# Minibinder variants against the KH domain of ribosomal protein uS3

The target is the KH type-2 domain of small ribosomal subunit protein uS3 from Solibacter usitatus.

Target sequence: LKAALRERLKSAGVSSIEVDRPGNKLRVTIRTSRPGIIIGRKGAEIEKLKQDMAKKTKREVFIDIQEVH

Starting binder: SSEKFRKAYEEAAEVVEELKKETEAEISISLRKDSSGEEYISVEIRKDDIRLRMEIYEQGDLHLEIIMPNASLEEYRELVDKLLEIHEVVRENQ

In silico complex, binder last:
């Protein structure tokens, strides 16, 4: 019972803290007619890119790939 | 707009002028405002049919748009590396 109460208080505090850190993200949009090349086999190439960018920018990385014609 | 952000823009612009001497790619940088009035630094690199645009927001968000119709992975990585070098200059001066 007391442990459940402490857990809820910690959740509220943790959530509040994370909301107060804007600017921690890198959003990448890739527009290509050949998304398979960018994604790579089983996603290996896009995962390498994501990890490299996260390391270089020290940010949480989100990648969106859009096929264009 | 903060004075620090504008100084970071000026430092990045100097780096862009140096990078232009080292590459055949077209590189541009400008200080712009979005629809809400927030300032951001816009960097654009173009080579052949590849176009990259990076937006560095004063509040810290980073957006990267990459247009590569024919998916040249080697050239793409080289150009992204140049963009990230410019981003590091902004970050170091902010």
């Amino acid at each position: 019972l007391k442990a459940a109460l402490r857990e809820r208080l910690k959740s509220a505090g943790v959530s509040s803290i994370e909301v107060d850190r804007p600017g921690n993200k890198l959003r990448v949009t890739i527009r290509t007619s050949r998304p398979g090349i960018i994604i790579g086999r089983k996603g290996a190439e896009i995962e390498k890119l994501k990890q490299d960018m996260a390391k270089k920018t020290k940010r949480e990385v989100f990648i969106d790939i859009q096929e264009v014609h | 707009s903060s004075e620090k952000f504008r100084k970071a823009y000026e430092e990045a612009a100097e780096v862009v002028e140096e990078l232009k001497k080292e590459t055949e790619a077209e590189i541009s940088i400008s200080l712009r405002k979005d629809s809400s009035g927030e300032e951001y630094i816009s960097v654009e690199i173009r080579k052949d049919d590849i176009r990259l645009r990076m937006e560095i927001y004063e509040q810290g968000d980073l957006h990267l748009e990459i247009i590569m119709p024919n998916a040249s992975l080697e050239e793409y990585r080289e150009l992204v590396d140049k963009l990230l070098e410019i981003h590091e200059v902004v970050r170091e001066n902010q």

All structures and changes in binding described here are computed predictions, not measurements.

## I66V

The I66V design is predicted to bind far worse than the start. I66, in binder strand 4, makes backbone hydrogen bonds with target T29 and R31 and packs against I30. With valine, no reliable complex is predicted, which suggests that even one carbon of this packing matters.

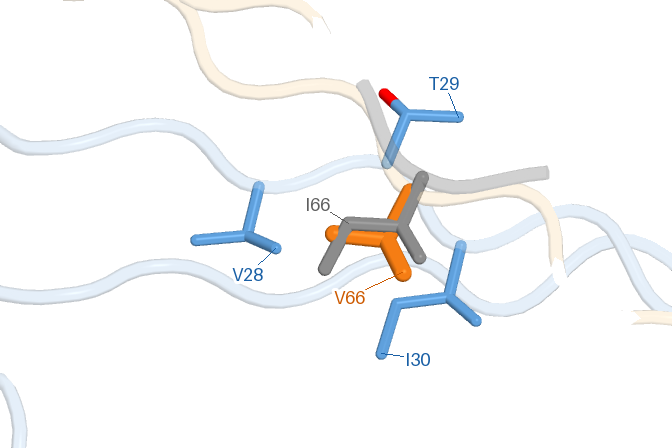
I66V overlaid on the earlier pose, with the old side chain gray, the new one orange, and target V28, T29 and I30 blue. In every panel, a dashed line is a polar contact in that particular model; the text goes by what most predictions agree on, which may be fewer bonds.

## A71E

A71E comes out far behind the start in the prediction. The binder's loop alanine rests against target R34 and I37, whereas the glutamate variant has no dependable placement. Although R34 offers an opposite charge, the site may be too tight or too nonpolar for glutamate.

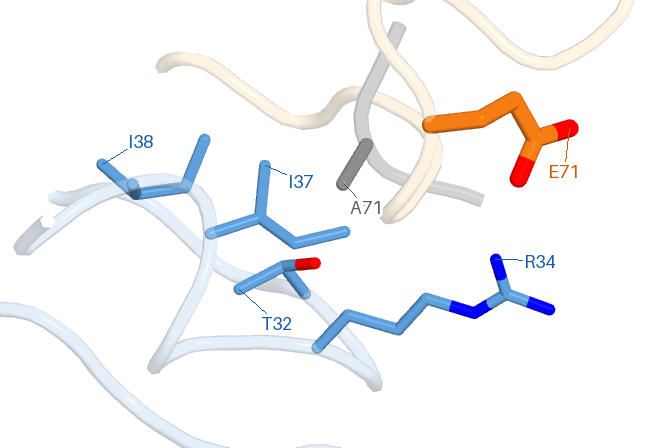
A71E overlaid on the earlier pose, near target R34, I37 and I38.

## R91E

R91E is predicted to strengthen binding, and this design becomes the current lead. In binder helix 2, R91 has no consistent partner, but E91 forms a salt bridge with target R59. Reversing the charge probably turns a repulsion into an attraction. Binder L62 also gains packing against target T57.

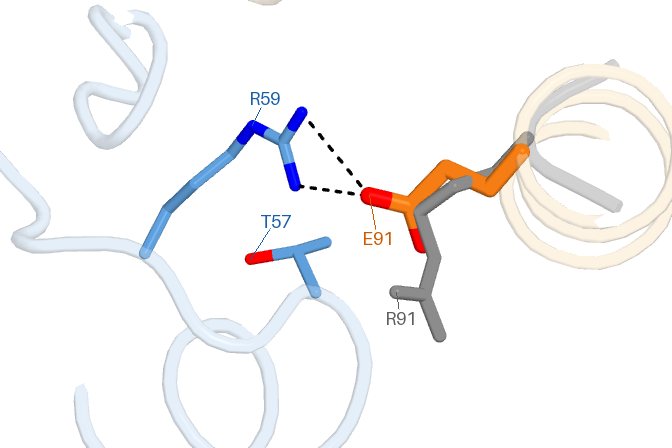
R91E with target T57 and R59.

## E91W

With E91W, predicted affinity is lower than for the current lead. Tryptophan only grazes target R59, and the salt bridge disappears. Binder H87 gains a hydrogen bond to that arginine, apparently too little to replace the charge pair.

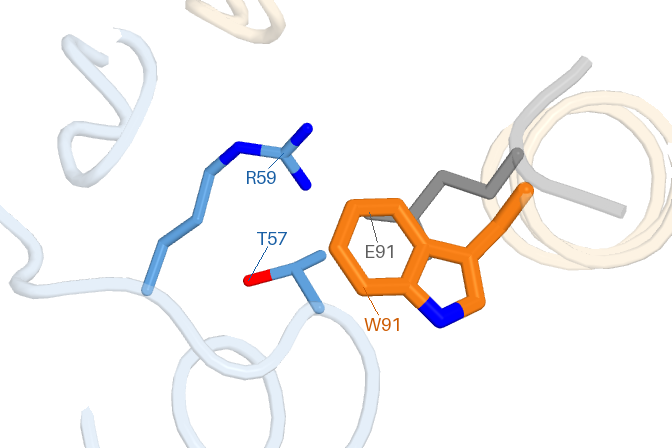
E91W with target T57 and R59.

## I66Y

I66Y gives a far poorer predicted binder than the current lead. Where isoleucine lies against target I30 within the paired strands, tyrosine yields no trustworthy bound structure. Its ring may be too bulky to let the backbones meet.

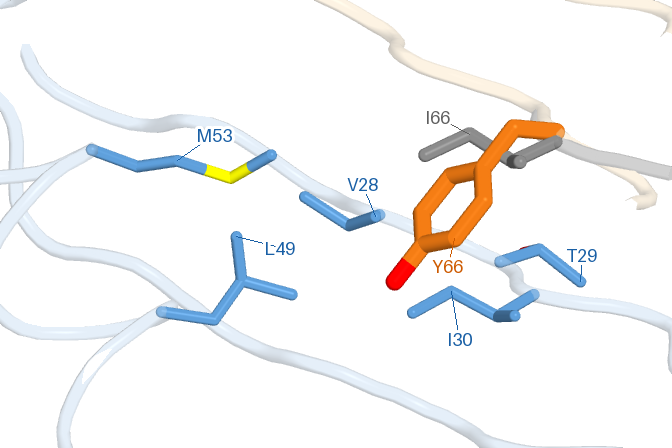
I66Y overlaid on the earlier pose, near target I30, L49 and M53.

## L62W

L62W is predicted to weaken binding greatly. L62, in binder strand 4, pairs with the backbone of target K25 and R27 while its side chain contacts L26, T57 and R59. The variant cannot be placed with confidence, plausibly because the indole overfills this space.

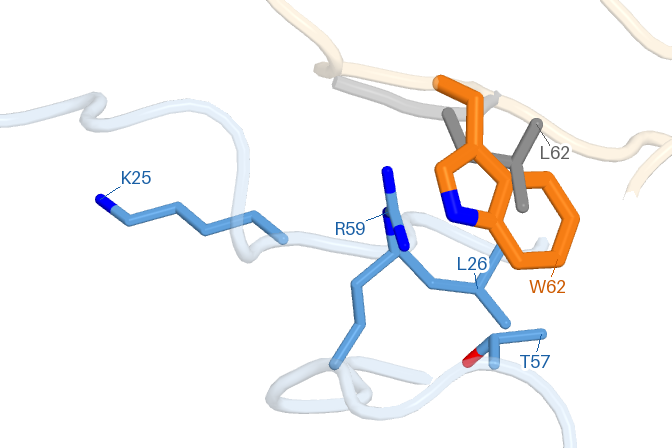
L62W overlaid on the earlier pose, near target L26, T57 and R59.

## L62I

L62I comes out far ahead in the prediction and joins R91E in the current lead. Isoleucine keeps the backbone pairing and the packing against target L26 and R59, though here it misses T57. Nearby, binder Q59 and D61 gain hydrogen bonds to the backbone of target G23 and K25, respectively. Beta-branched residues favor extended strands, so isoleucine may steady this end of the pairing.

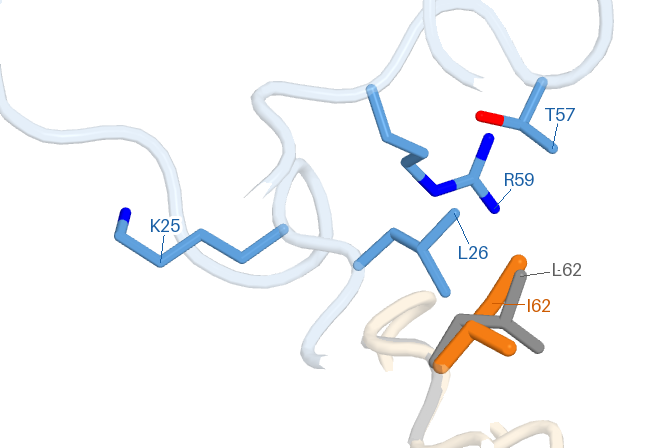
L62I with target K25, L26, T57 and R59.

## S72D

The S72D design is predicted to bind better, and the edit is carried forward. Neither residue at this binder loop position holds a lasting contact with the target. Neighboring A71 gains packing against target I37 and I38, and an unfavorable approach of binder D81 to target D52 is absent in this model. The benefit may be indirect, through the shape of the loop.

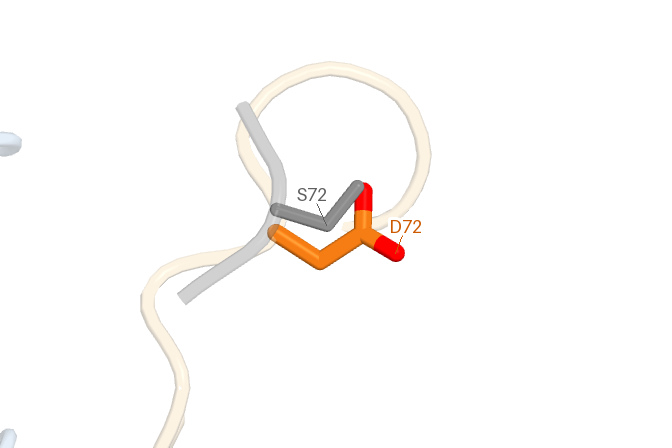
S72D, with no target residue close enough to draw.

## D61A

D61A lowers predicted affinity relative to the current lead. From binder strand 4, aspartate hydrogen-bonds to the backbone of target G23, N24 and K25, a turn that alanine merely brushes. A methyl group cannot accept hydrogen bonds as a carboxylate does, which likely explains the loss.

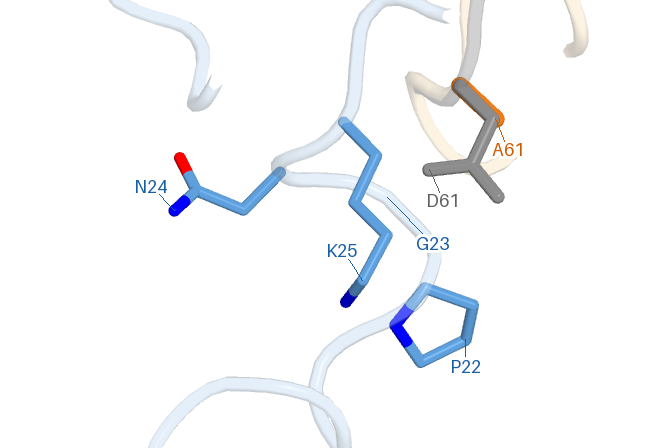
D61A with target P22, G23, N24 and K25.

## Y76L

Y76L makes a better predicted binder, which becomes the current lead. Tyrosine in binder helix 2 contacts target L49, while leucine reaches both L49 and I38. The surroundings rearrange: binder A71, L73 and V80 gain packing against target R34, E45 and M53, respectively, while binder M68 leaves target I38 and binder L73 leaves target I37. The smaller aliphatic side chain may let the helix settle more closely on this hydrophobic surface.

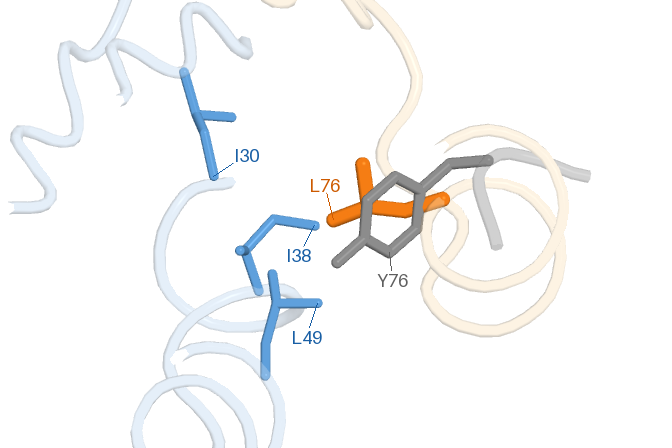
Y76L with target I30, I38 and L49.

## I66Y alongside L76

Applied to the updated lead, I66Y is again predicted to bind far worse. Isoleucine's strand pairing and contact with target I30 give way to an uncertain placement. The intervening edits, including the smaller residue at binder position 76, do not appear to make room for the ring.

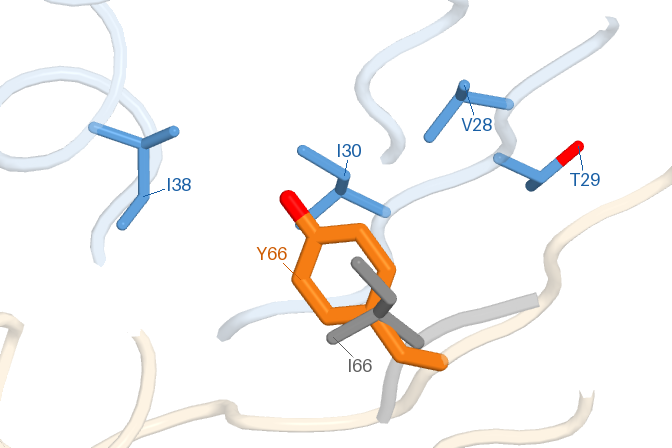
I66Y overlaid on the earlier pose, near target V28, I30 and I38.

## I66Q

I66Q falls far behind the current lead in the prediction, with no reliable binding mode. Glutamine is flexible, but its polar amide is probably a poor partner for target I30. Together with valine and tyrosine, it suggests that size, shape and hydrophobicity all matter here.

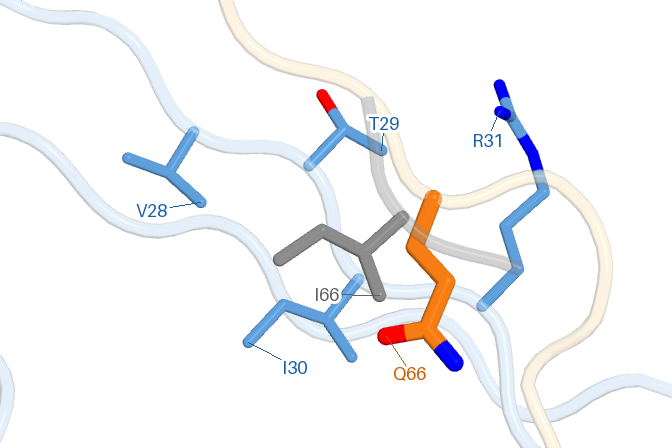
I66Q overlaid on the earlier pose, near target T29, I30 and R31.

## L64Y

Predicted affinity is much lower with L64Y. In binder strand 4, tyrosine keeps leucine's backbone bonds to target R27 and T29 and its packing against V28, and also reaches target L26 and M53. However, binder Q59 loses its hydrogen bond to target G23, and binder D61 loses contacts with target G23 and N24. The ring may lever the end of the strand away, costing more than the added packing supplies.

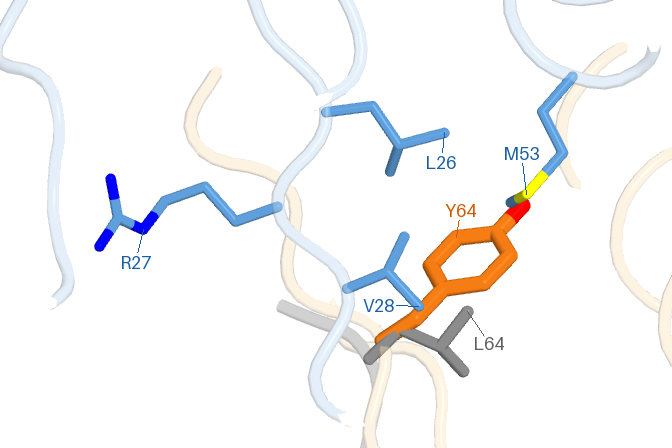
L64Y with target L26, V28 and M53, the old binder overlaid on the new pose.

## R77N

R77N leaves predicted binding about the same, so the current lead stands. Arginine in binder helix 2 makes a salt bridge with target E45 and a hydrogen bond to its backbone, whereas asparagine only skims target L49. The arginine's bonds may contribute little overall, as is common where water competes for them.

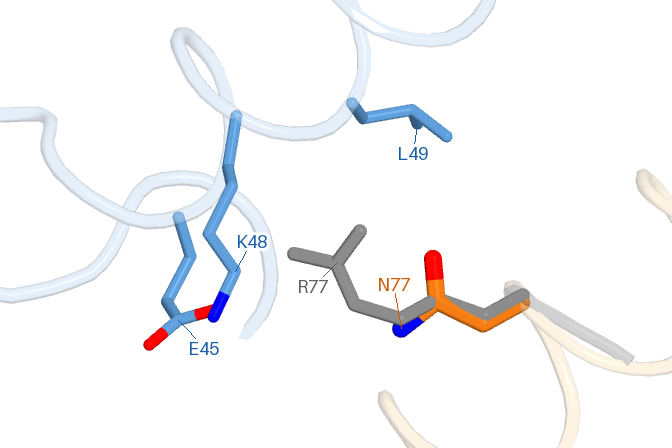
R77N with target E45, K48 and L49.

## I67K

The I67K design comes out roughly level in the prediction and is not retained. Both residues make only glancing contact with target R31. Side chains alternate sides along a strand, so binder position 67 probably faces away from the packing that constrains I66.

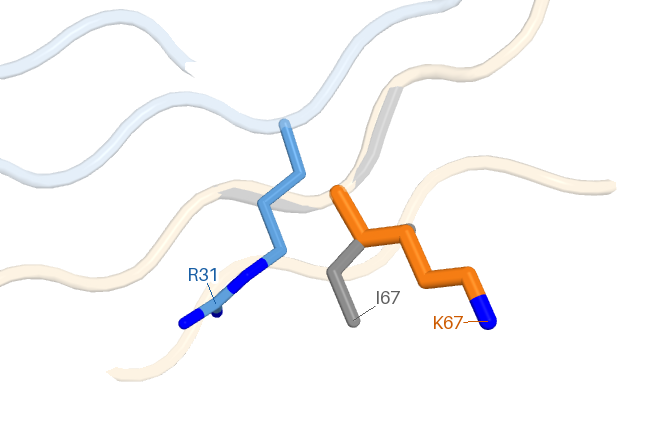
I67K with target R31.

## G60Q

G60Q is predicted to weaken binding. This position in binder strand 4 keeps its backbone hydrogen bond to target R59, but binder Q59 and D61 both lose theirs to target G23. D61 gains packing against target K25 and a salt bridge with R27, and binder L84 reaches target T57, without making up the difference. Glycine may permit a backbone shape that suits the target's turn.

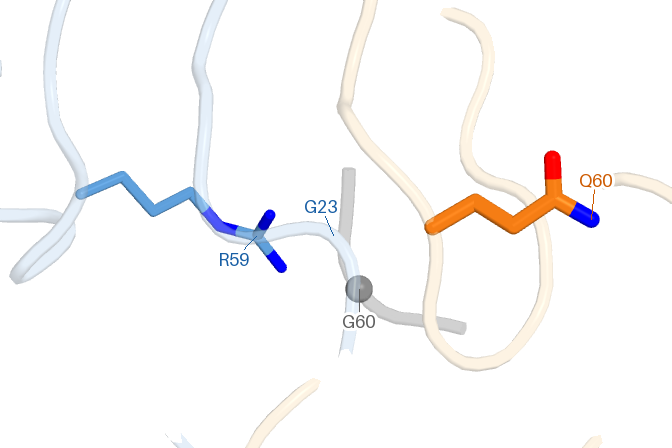
G60Q with target G23 and R59.

## R51E

Predicted affinity is essentially unchanged by R51E, and the lead keeps arginine. Neither side chain at this position in binder strand 3 engages the target consistently, so the charge reversal presumably has no partner to act on.

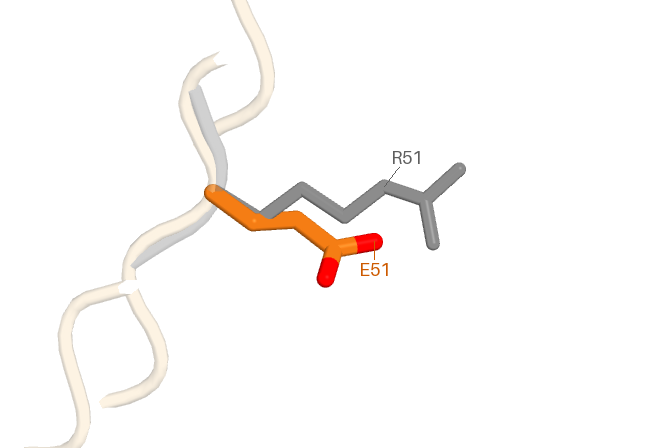
R51E, with no target residue close enough to draw.

## D72H

The D72H design is predicted to bind about as well as the current lead, which keeps D72. Aspartate in this binder loop now lightly touches target I38. Histidine has no persistent contact, and binder A71 loses its packing against target R34. Negative charge therefore seems unnecessary here, and the contacts do not explain why serine fares worse.

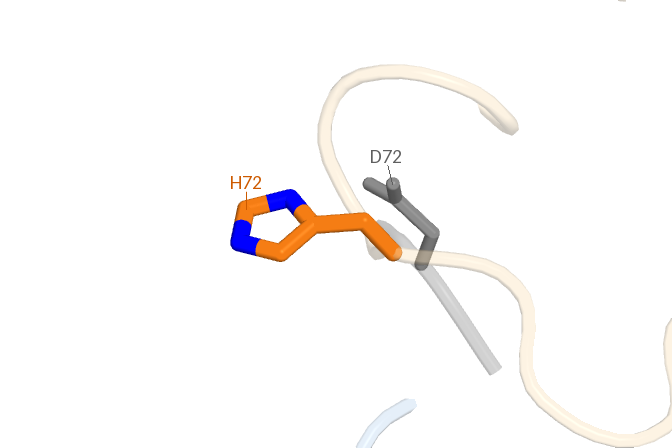
D72H, with no target residue close enough to draw.

## L62I/S72D/Y76L/R91E

The best design of the series carries L62I/S72D/Y76L/R91E. It is predicted to bind far better than the start, with a confidently modelled interface.

Final binder: SSEKFRKAYEEAAEVVEELKKETEAEISISLRKDSSGEEYISVEIRKDDIRLRMEIYEQGDIHLEIIMPNADLEELRELVDKLLEIHEVVEENQ

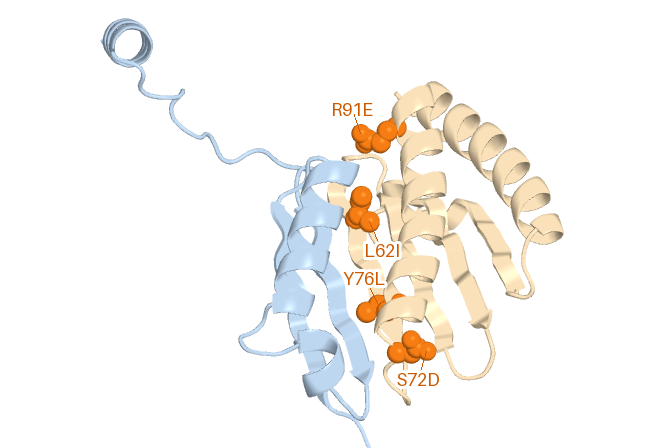
The final complex, with the target pale blue, the binder pale orange, and the side chains changed by L62I/S72D/Y76L/R91E as orange spheres.

## What the predictions favor

The predictions favor a binder strand that pairs with the target's backbone from K25 to R31 and presents closely fitting aliphatic side chains: isoleucine at 62, leucine at 64 and isoleucine at 66. At one end, binder G60 and D61 suit the target's turn around G23. At the other, the binder's small A71 fits against target R34, I37 and I38.

On binder helix 2, leucine is preferred to tyrosine at 76, facing target I38 and L49, and glutamate at 91 complements target R59. In the loop at binder position 72, aspartate and histidine fare similarly, with aspartate ahead of serine. Binder positions 51, 67 and 77 each tolerate the replacement tried.

The edits to avoid, because they sharply lower predicted affinity, are large aromatic rings at binder positions 62, 64 and 66, a shorter or polar residue at 66, and glutamate at 71. Losing the carboxylate at 61 or 91, or replacing G60 with glutamine, carries a smaller but clear predicted cost.